The target is a four-helix bundle copper-binding protein from Bacillaceae, or possibly one domain of it. The site in question lies mostly on helices and mixes glutamates with neutral polar groups, a tyrosine and an arginine. Such groups are well solvated, so a binder has to repay them for the water it displaces.

Target sequence: MAIERDKNIIELCISCKDMCADWLEEHNIKSPLQASNDCEKLMLECYDICSYTITALQRETPFAKEICQLCELICESCGNECTSSDSTQTQKCADLCYEVAESCRIRLF

The binder is a 114-residue nanobody, numbered sequentially along its chain.

Starting sequence: DVQLQESGGGLVQAGGSLRLSCAASGSISSFSLIGWWRQAPGKEREFVARILDDGSIKLADSVKGRFTISIDSAENTLALQMNRLKPEDTAVYYCFARSGAHYWGQGTQVTVSS

Structure prediction before any mutation:
């Protein structure tokens, strides 16, 4: 069902949003201008797109396809930039971003 | 289903060079990321080098200036040229690709003798 499929995306986006928020807090990135490298910039993007995707899907947006396309792209890019890290926290964030991207891709299928 | 096969590992003296290759069953241009990770005995797998689909390259600090990563589009292979090898470079080297999912090769052993 469409509701059940979007529920899984919403749950993953919530988890990803929360993990990105914790990561940004640990790295003292409190505003967009404080991000200095590509992983930090994409962590902010991933936080934002996950937050938007949650509310958009909950209100049954007519733009679910387009939003999931963008969410997939941003989260994949965030995964790619942040997976090249020695930090376990950063690797976990990257993996969860990849899970969101994969879930969005399945929805577009 | 992406299949990755590494080759070119072996035993080499410190200061020597070795070239690893990774053959892919799918077009490398379709991957969002392709690269090399390595794992020494008793240690966690660690990043070595990768190329993104926009062509941007990143190397781990421990290998900068010694290793070079490249794609041969005609052969559909990823290469890692390893120069001035050190005993601490001894590890199993894994080819890794991201194409909708994670894909790992079987690994190739590199042993650097002092």
């Amino acid at each position: 069902m469409a509701i059940e499929r979007d529920k899984n995306i919403i749950e993953l986006c919530i988890s990803c949003k929360d993990m990105c928020a914790d990561w940004l807090e640990e790295h003292n990135i409190k505003s967009p201008l404080q991000a200095s490298n590509d992983c930090e910039k994409l962590m902010l993007e991933c936080y934002d797109i996950c937050s938007y995707t949650i509310t958009a899907l909950q209100r049954e947006t007519p733009f679910a396809k387009e939003i999931c396309q963008l969410c997939e792209l941003i989260c994949e890019s965030c995964g790619n930039e942040c997976t090249s890290s020695d930090s376990t926290q950063t690797q976990k964030c990257a993996d969860l971003c990849y899970e969101v991207a994969e879930s969005c891709r399945i929805r577009l299928f | 289903d992406v299949q990755l096969q590494e080759s070119g590992g072996g035993l080499v003296q410190a200061g020597g060079s070795l070239r690893l290759s990774c053959a892919a069953s799918g077009s490398i241009s379709s991957f969002s990321l392709i690269g090399w990770w390595r794992q020494a005995p008793g240690k966690e797998r660690e990043f070595v080098a990768r190329i993104l689909d926009d062509g941007s390259i990143k190397l781990a600090d421990s290998v900068k200036g010694r290793f070079t990563i490249s794609i041969d589009s005609a052969e559909n292979t990823l290469a890692l040229q390893m120069n001035r090898l050190k005993p601490e470079d001894t590890a199993v080297y894994y080819c890794f690709a991201r194409s909708g999912a994670h894909y790992w090769g079987q690994g190739t052993q590199v042993t650097v003798s002092s």

All structures and binding effects here come from computation, not experiment.

At the start, the binder's CDR1 meets target Glu76 and Asn80, CDR2 meets Asn80, Glu81 and Ser84, and CDR3 meets Glu76, Tyr98 and Glu102. Binder framework residues Trp37 and Phe47 rest against target Thr83 and Ser84. In each trial, a script makes swaps in the best design so far, called the parent.

## Trial 1: L52K+A101G

Binder Leu52, in CDR2, lies against target Asn80, while Ala101, in CDR3, only grazes target Glu102. The pair of swaps is predicted to strengthen binding, and this design becomes the parent.

Lys52 keeps the Asn80 contact and adds a salt bridge to target Glu81. Gly101 still grazes Glu102, and binder Arg98 loses its packing against Glu76. Lysine plausibly fits because its hydrocarbon stem can stand in for leucine while its charged tip reaches the acid, though the swaps are not tested separately.

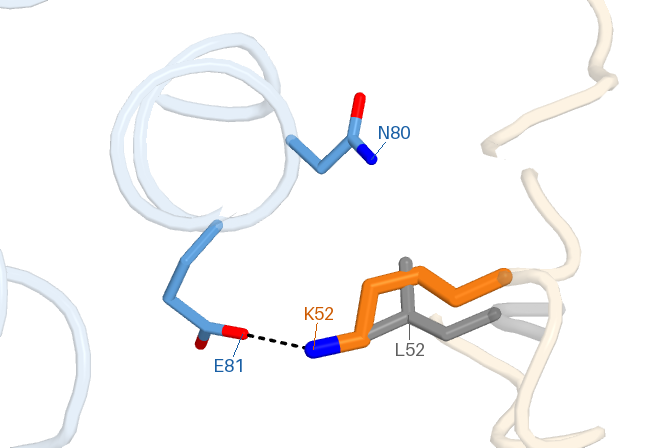
L52K near target Asn80 and Glu81, with the old side chain gray, the new one orange and target residues blue. Dashes in these pictures mark polar contacts in a single prediction; the description keeps to bonds found in a majority of the models.

## Trial 2: K58T+H102I

In CDR2, binder Lys58 touches and hydrogen-bonds to target Ser84. In CDR3, His102 leans on target Tyr98. Predicted binding weakens sharply, and the parent stays.

The variant cannot be placed reliably on the target. Threonine may be too short to reach Ser84, and isoleucine brings a nonpolar branch into polar surroundings. Either could be responsible.

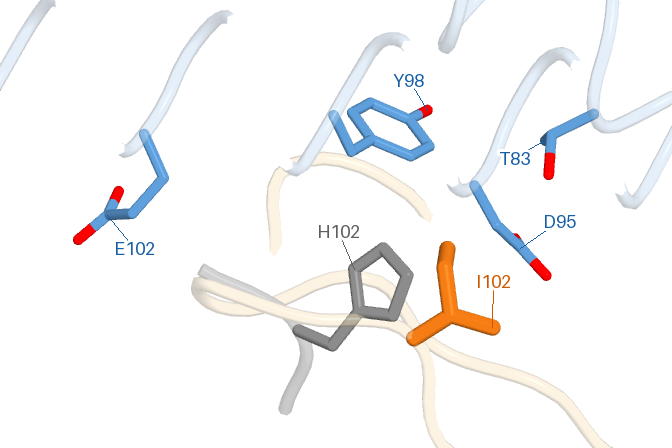
H102I with target Thr83, Asp95, Tyr98 and Glu102.

## Trial 3: D54S+G101S

Binder Asp54, in CDR2, has no lasting contact with the target, and Gly101 brushes target Glu102. These swaps are predicted to weaken binding greatly and are dropped.

Each serine contacts much what its predecessor did, but the interface shifts elsewhere. Binder Ser32 loses its hold on target Glu76 and its backbone hydrogen bond to Asn80, and binder Arg98 comes near the like-charged target Arg105. Small gains at Ser84 apparently cannot compensate. A change in loop shape may be the cause, though the contacts do not show which swap drives it.

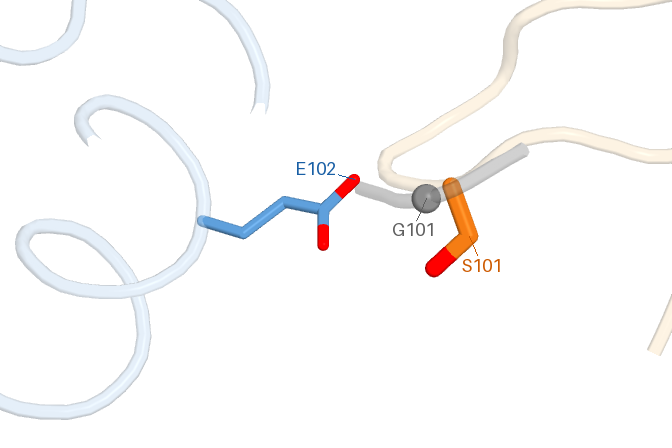
G101S beside target Glu102.

## Trial 4: S32D+R98G

Binder Ser32, in CDR1, hydrogen-bonds to target Glu76 and Asn80. Arg98, in CDR3, forms salt bridges with Glu76 and Glu102 and lies against target Tyr98. The prediction is for far weaker binding, so the parent is kept.

No dependable binding mode emerges. Aspartate would set a negative charge beside Glu76 just as glycine removes the positive charge that paired with it, so both swaps are suspect.

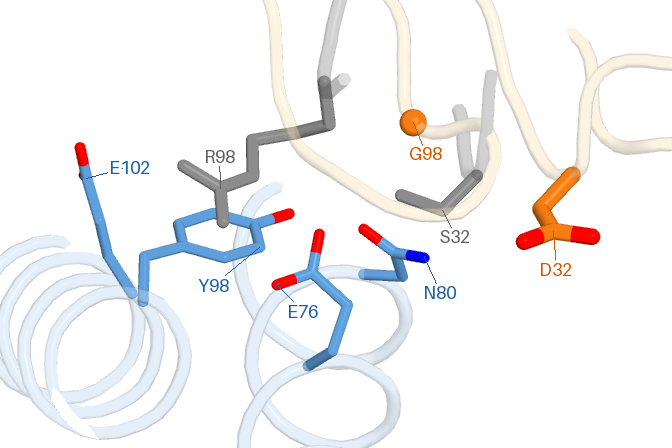
R98G and S32D with target Glu76, Asn80, Tyr98 and Glu102.

## Trial 5: R98K+G101T

Binder Arg98 spans target Glu76 and Glu102, and Gly101 sits at the fringe of Glu102. Replacing both is predicted to weaken binding severely.

The variant's position on the target is uncertain. Lysine keeps the charge but lacks arginine's broad, flat guanidinium group, which can donate hydrogen bonds in several directions. Threonine could also strain the loop where glycine was, so lysine cannot be blamed alone.

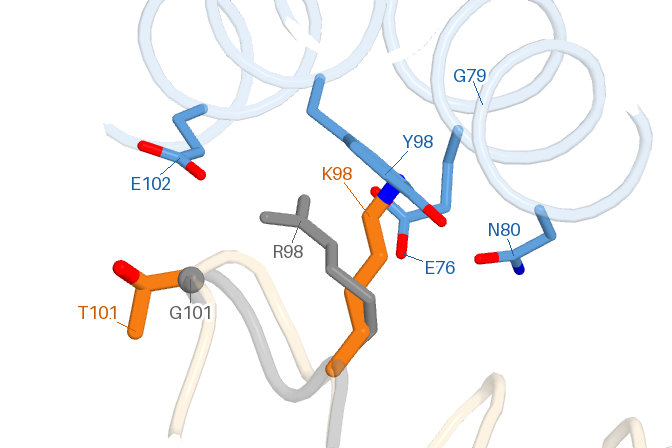
R98K and G101T laid onto the parent's pose, with target Glu76, Gly79, Asn80, Tyr98 and Glu102.

## Trial 6: S32E+L33Q

Both positions are in CDR1, where binder Ser32 bonds to target Glu76 and Asn80, and Leu33 nestles against Asn80. Binding is predicted to become much weaker, and neither swap is kept.

The model finds no convincing arrangement. Glutamate would bring bulk and like charge to Glu76, while glutamine would replace a nonpolar contact with an amide that needs partners of its own.

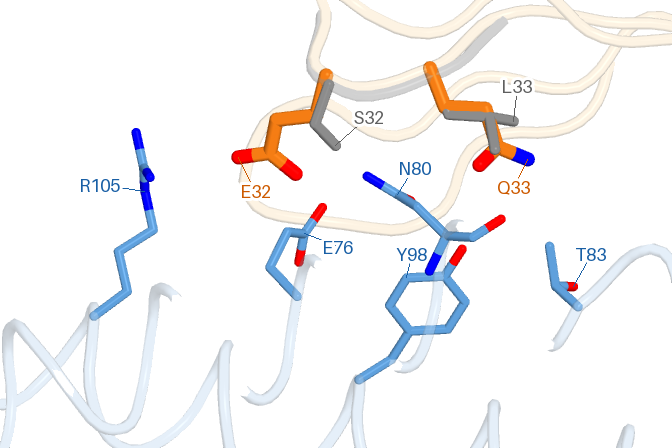
S32E and L33Q laid onto the parent's pose, with target Glu76, Asn80, Thr83, Tyr98 and Arg105.

## Trial 7: R98H+S99D

Binder Arg98 pairs with target Glu76 and Glu102, whereas its CDR3 neighbor Ser99 makes no consistent contact. A large weakening of binding is predicted, leaving the parent in place.

The variant does not settle into a clear pose. Histidine is shorter than arginine and mostly neutral, and aspartate adds negative charge, so together they probably leave the loop poorly matched to the glutamates.

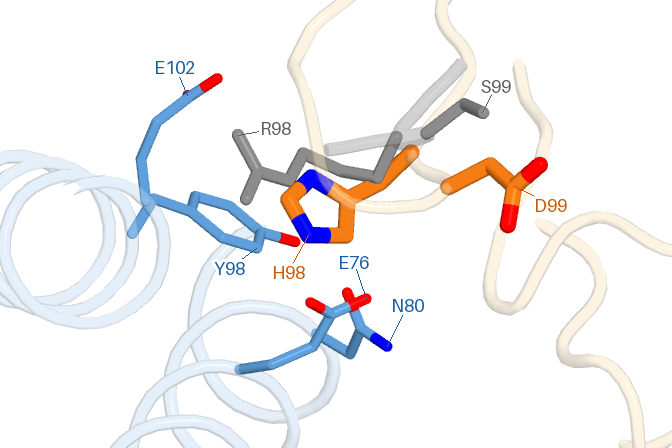
R98H and S99D with target Glu76, Asn80, Tyr98 and Glu102.

## Trial 8: K58F+G100Y

Binder Lys58 hydrogen-bonds to target Ser84, and Gly100, in CDR3, skims target Glu102 and Arg105. The two aromatic swaps are predicted to weaken binding substantially.

No trustworthy complex results. Phenylalanine's side chain cannot supply the hydrogen bond, and tyrosine may crowd the space or resist a turn that glycine permits. Their shares of the loss are unknown.

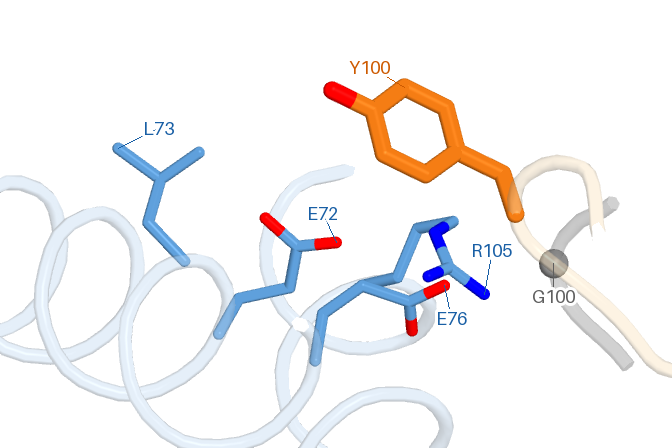
G100Y with target Glu72, Leu73, Glu76 and Arg105.

## Trial 9: S32R

This swap changes only binder Ser32, the hydrogen-bond partner of target Glu76 and Asn80. It is predicted to weaken binding drastically and is discarded.

Although arginine complements the charge of Glu76, the variant has no well-defined pose. The likely need here is a small hydroxyl at close range, which would also fit the results with aspartate and glutamate.

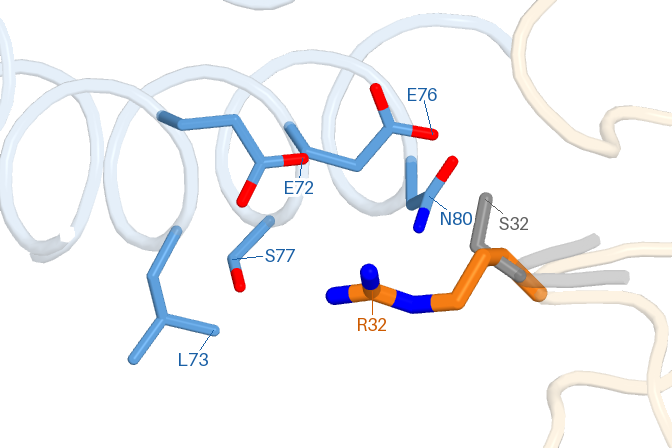
S32R with target Glu72, Leu73, Glu76, Ser77 and Asn80.

## Trial 10: F31M

Binder Phe31 belongs to CDR1 but has no persistent contact with the target. Predicted binding is essentially unchanged, and the parent is retained.

Met31 makes no steady contact either. Exchanging one hydrophobic side chain for another away from the target seems to matter little, even next door to Ser32.

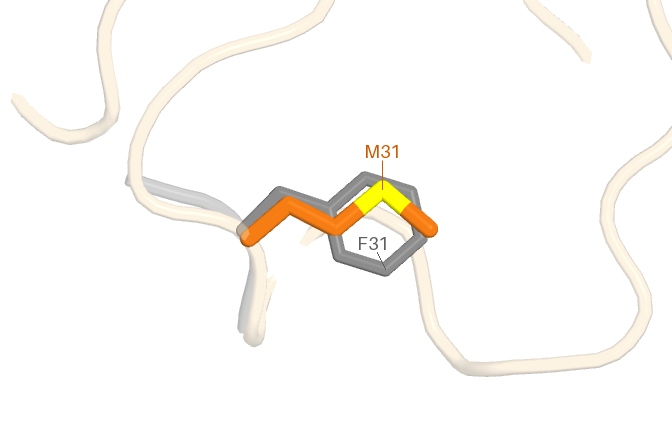
F31M, with no target residue close enough to be drawn.

## Trial 11: I34V+H102N

Binder Ile34, in CDR1, does not steadily touch the target, while His102 rests on target Tyr98. The swaps are predicted to leave binding about level and are not carried forward.

Val34 stays out of contact and Asn102 still meets Tyr98, suggesting that a ring is unnecessary there. Binder Lys58 gains a hydrogen bond to the Ser84 backbone and Arg98 packs against Glu76, while Ser32 and Lys52 give up some contacts. These shifts may cancel.

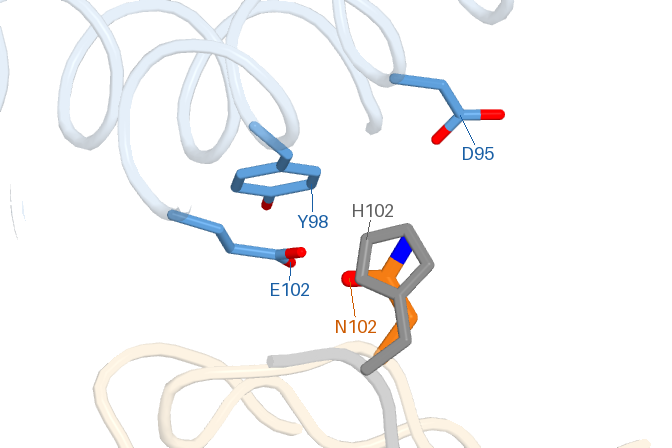
H102N with target Asp95, Tyr98 and Glu102.

## Trial 12: K52H+R98Y

Binder Lys52 touches target Asn80 and pairs with Glu81, and Arg98 pairs with Glu76 and Glu102. Modelled binding weakens steeply, so the parent stands.

The variant finds no reliable placement. Both swaps replace a long, flexible cation with a largely uncharged ring, which probably leaves the glutamates short of partners.

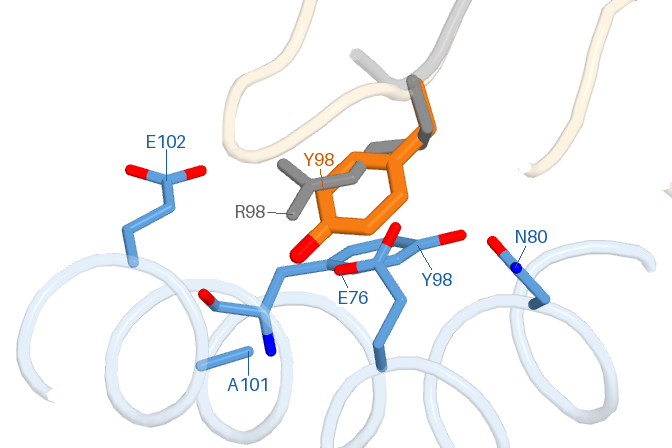
R98Y laid onto the parent's pose, with target Glu76, Asn80, Tyr98, Ala101 and Glu102.

## Trial 13: L33I+K52I

Binder Leu33 and Lys52 both touch target Asn80, and Lys52 also reaches Glu81. This combination is predicted to weaken binding and is set aside.

Both isoleucines keep contact with Asn80, but the salt bridge from position 52 disappears, as does a hydrogen bond from binder Ser32 to Asn80. The loss fits a useful role for lysine's charge, although branching at position 33 may also disturb Ser32.

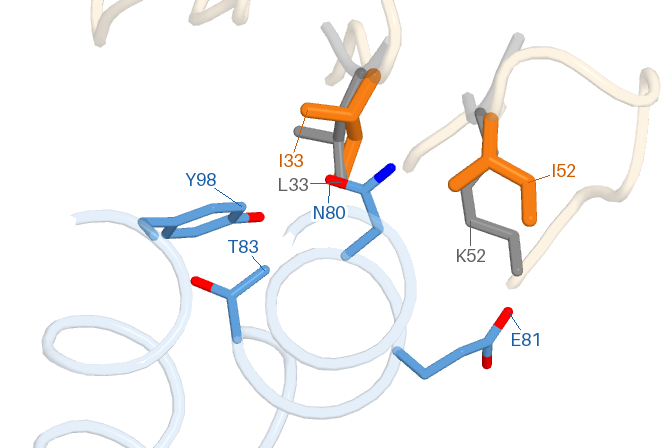
L33I and K52I with target Asn80, Glu81, Thr83 and Tyr98.

## Trial 14: K52H

Here the only residue replaced is binder Lys52, which lies along target Asn80 and bridges to Glu81. The swap is predicted to weaken binding heavily.

No clear pose survives, so this swap could by itself account for trial 12. Lost charge is unlikely to be the whole reason, since designs with leucine or isoleucine here keep a pose. The rigid, polar ring may also fit badly against Asn80.

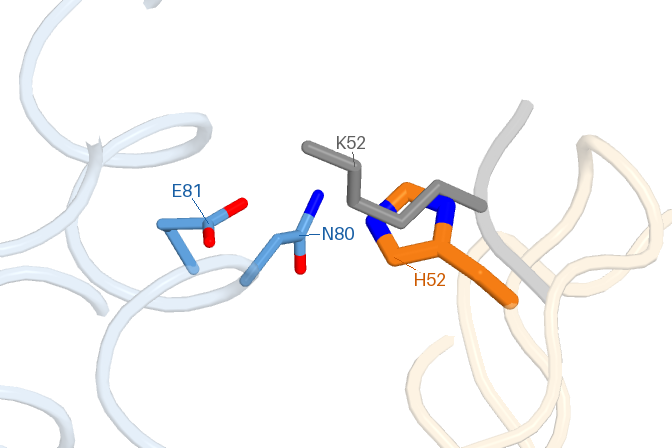
K52H near target Asn80 and Glu81.

## Trial 15: H102R

The swap replaces binder His102, whose contact is with target Tyr98. It is predicted to make little difference to binding, and the parent remains.

Arg102 keeps that contact and forms salt bridges with target Asp95 and Glu102. Elsewhere, binder Glu44 gains a hydrogen bond to Thr88 and the bonds around Ser84 rearrange, while Ser32 loses packing against Glu76 and its backbone bond to Asn80. Those losses, along with the cost of stripping water from charges, may offset the new pairings.

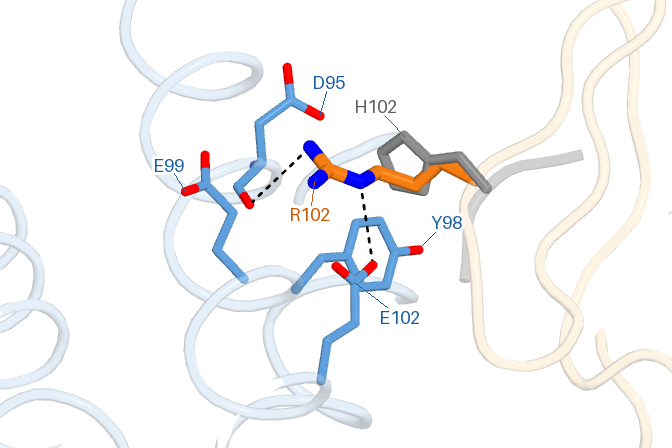
H102R with target Asp95, Tyr98, Glu99 and Glu102.

## Trial 16: S32G+R98N

Binder Ser32 and Arg98 share target Glu76 as a partner, with Ser32 also bonding to Asn80 and Arg98 to Glu102. Far weaker binding is predicted, and the swaps are dropped.

The complex is too uncertain to read contacts from. Glycine has no hydroxyl, and asparagine lacks arginine's charge and reach, so Glu76 probably loses both partners.

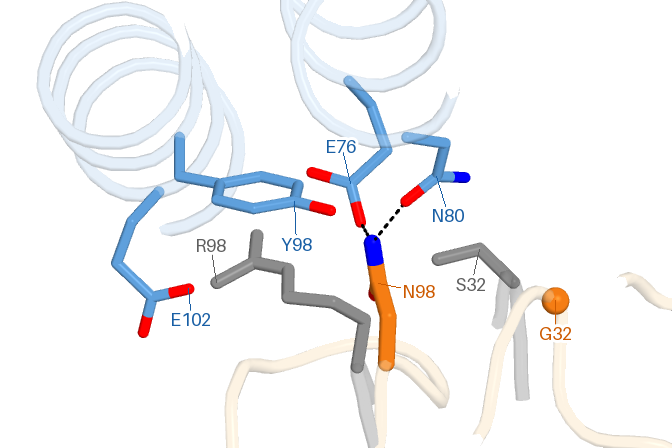
R98N and S32G with target Glu76, Asn80, Tyr98 and Glu102.

## Trial 17: H102S

Binder His102 sits against target Tyr98 in the parent. Serine in its place is predicted to strengthen binding, and this design becomes the parent.

Ser102 only brushes target Tyr98 and Glu102, and binder Lys52 loses its Asn80 contact while keeping the Glu81 salt bridge. The contacts do not explain the gain. A small polar residue may let CDR3 settle more comfortably than histidine, asparagine or arginine does.

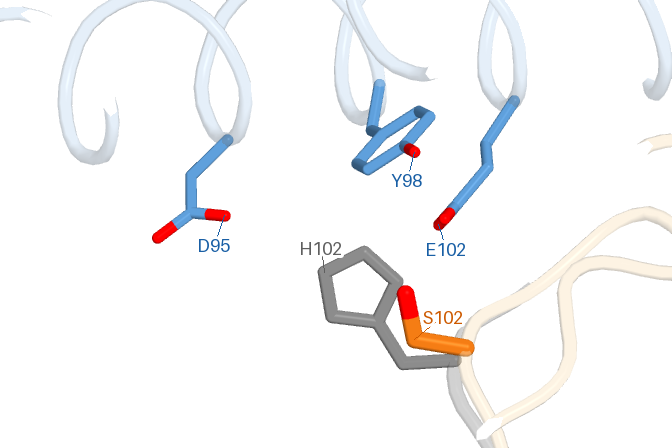
H102S with target Asp95, Tyr98 and Glu102.

## What the target wants

The best design overall carries L52K+A101G+H102S. It has a confidently modelled interface and is predicted to bind much more strongly than the start.

Final sequence: DVQLQESGGGLVQAGGSLRLSCAASGSISSFSLIGWWRQAPGKEREFVARIKDDGSIKLADSVKGRFTISIDSAENTLALQMNRLKPEDTAVYYCFARSGGSYWGQGTQVTVSS

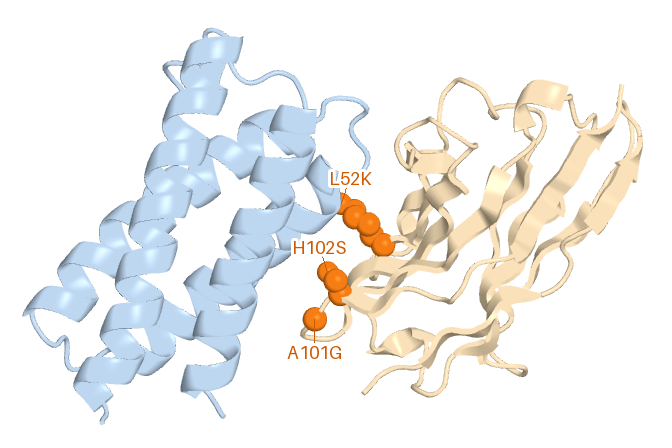
The final complex, with the target pale blue, the binder pale orange and side chains that differ from the start as orange spheres.

The predictions favor long, positive side chains facing the target's glutamates: binder Arg50 and Lys52 at Glu81, and Arg98 across Glu76 and Glu102. Every variant lacking Arg98 loses its pose, though each carries another swap too. Beside target Glu76 and Asn80, the small hydroxyl of binder Ser32 is favored, with Leu33 supplying nonpolar contact.

Binder Lys58 is best kept as a hydrogen-bond donor to target Ser84, on the evidence of paired swaps. Trp37 and Phe47 cover target Thr83 and Ser84 but are never varied. In CDR3, the predictions favor serine at binder position 102 and, less certainly, glycines at 100 and 101.

They disfavor arginine at binder position 32, histidine at 52 and, probably, acids near the target's glutamates. Added positive charge appears useful only where it fits without disturbing the existing hydrogen bonds.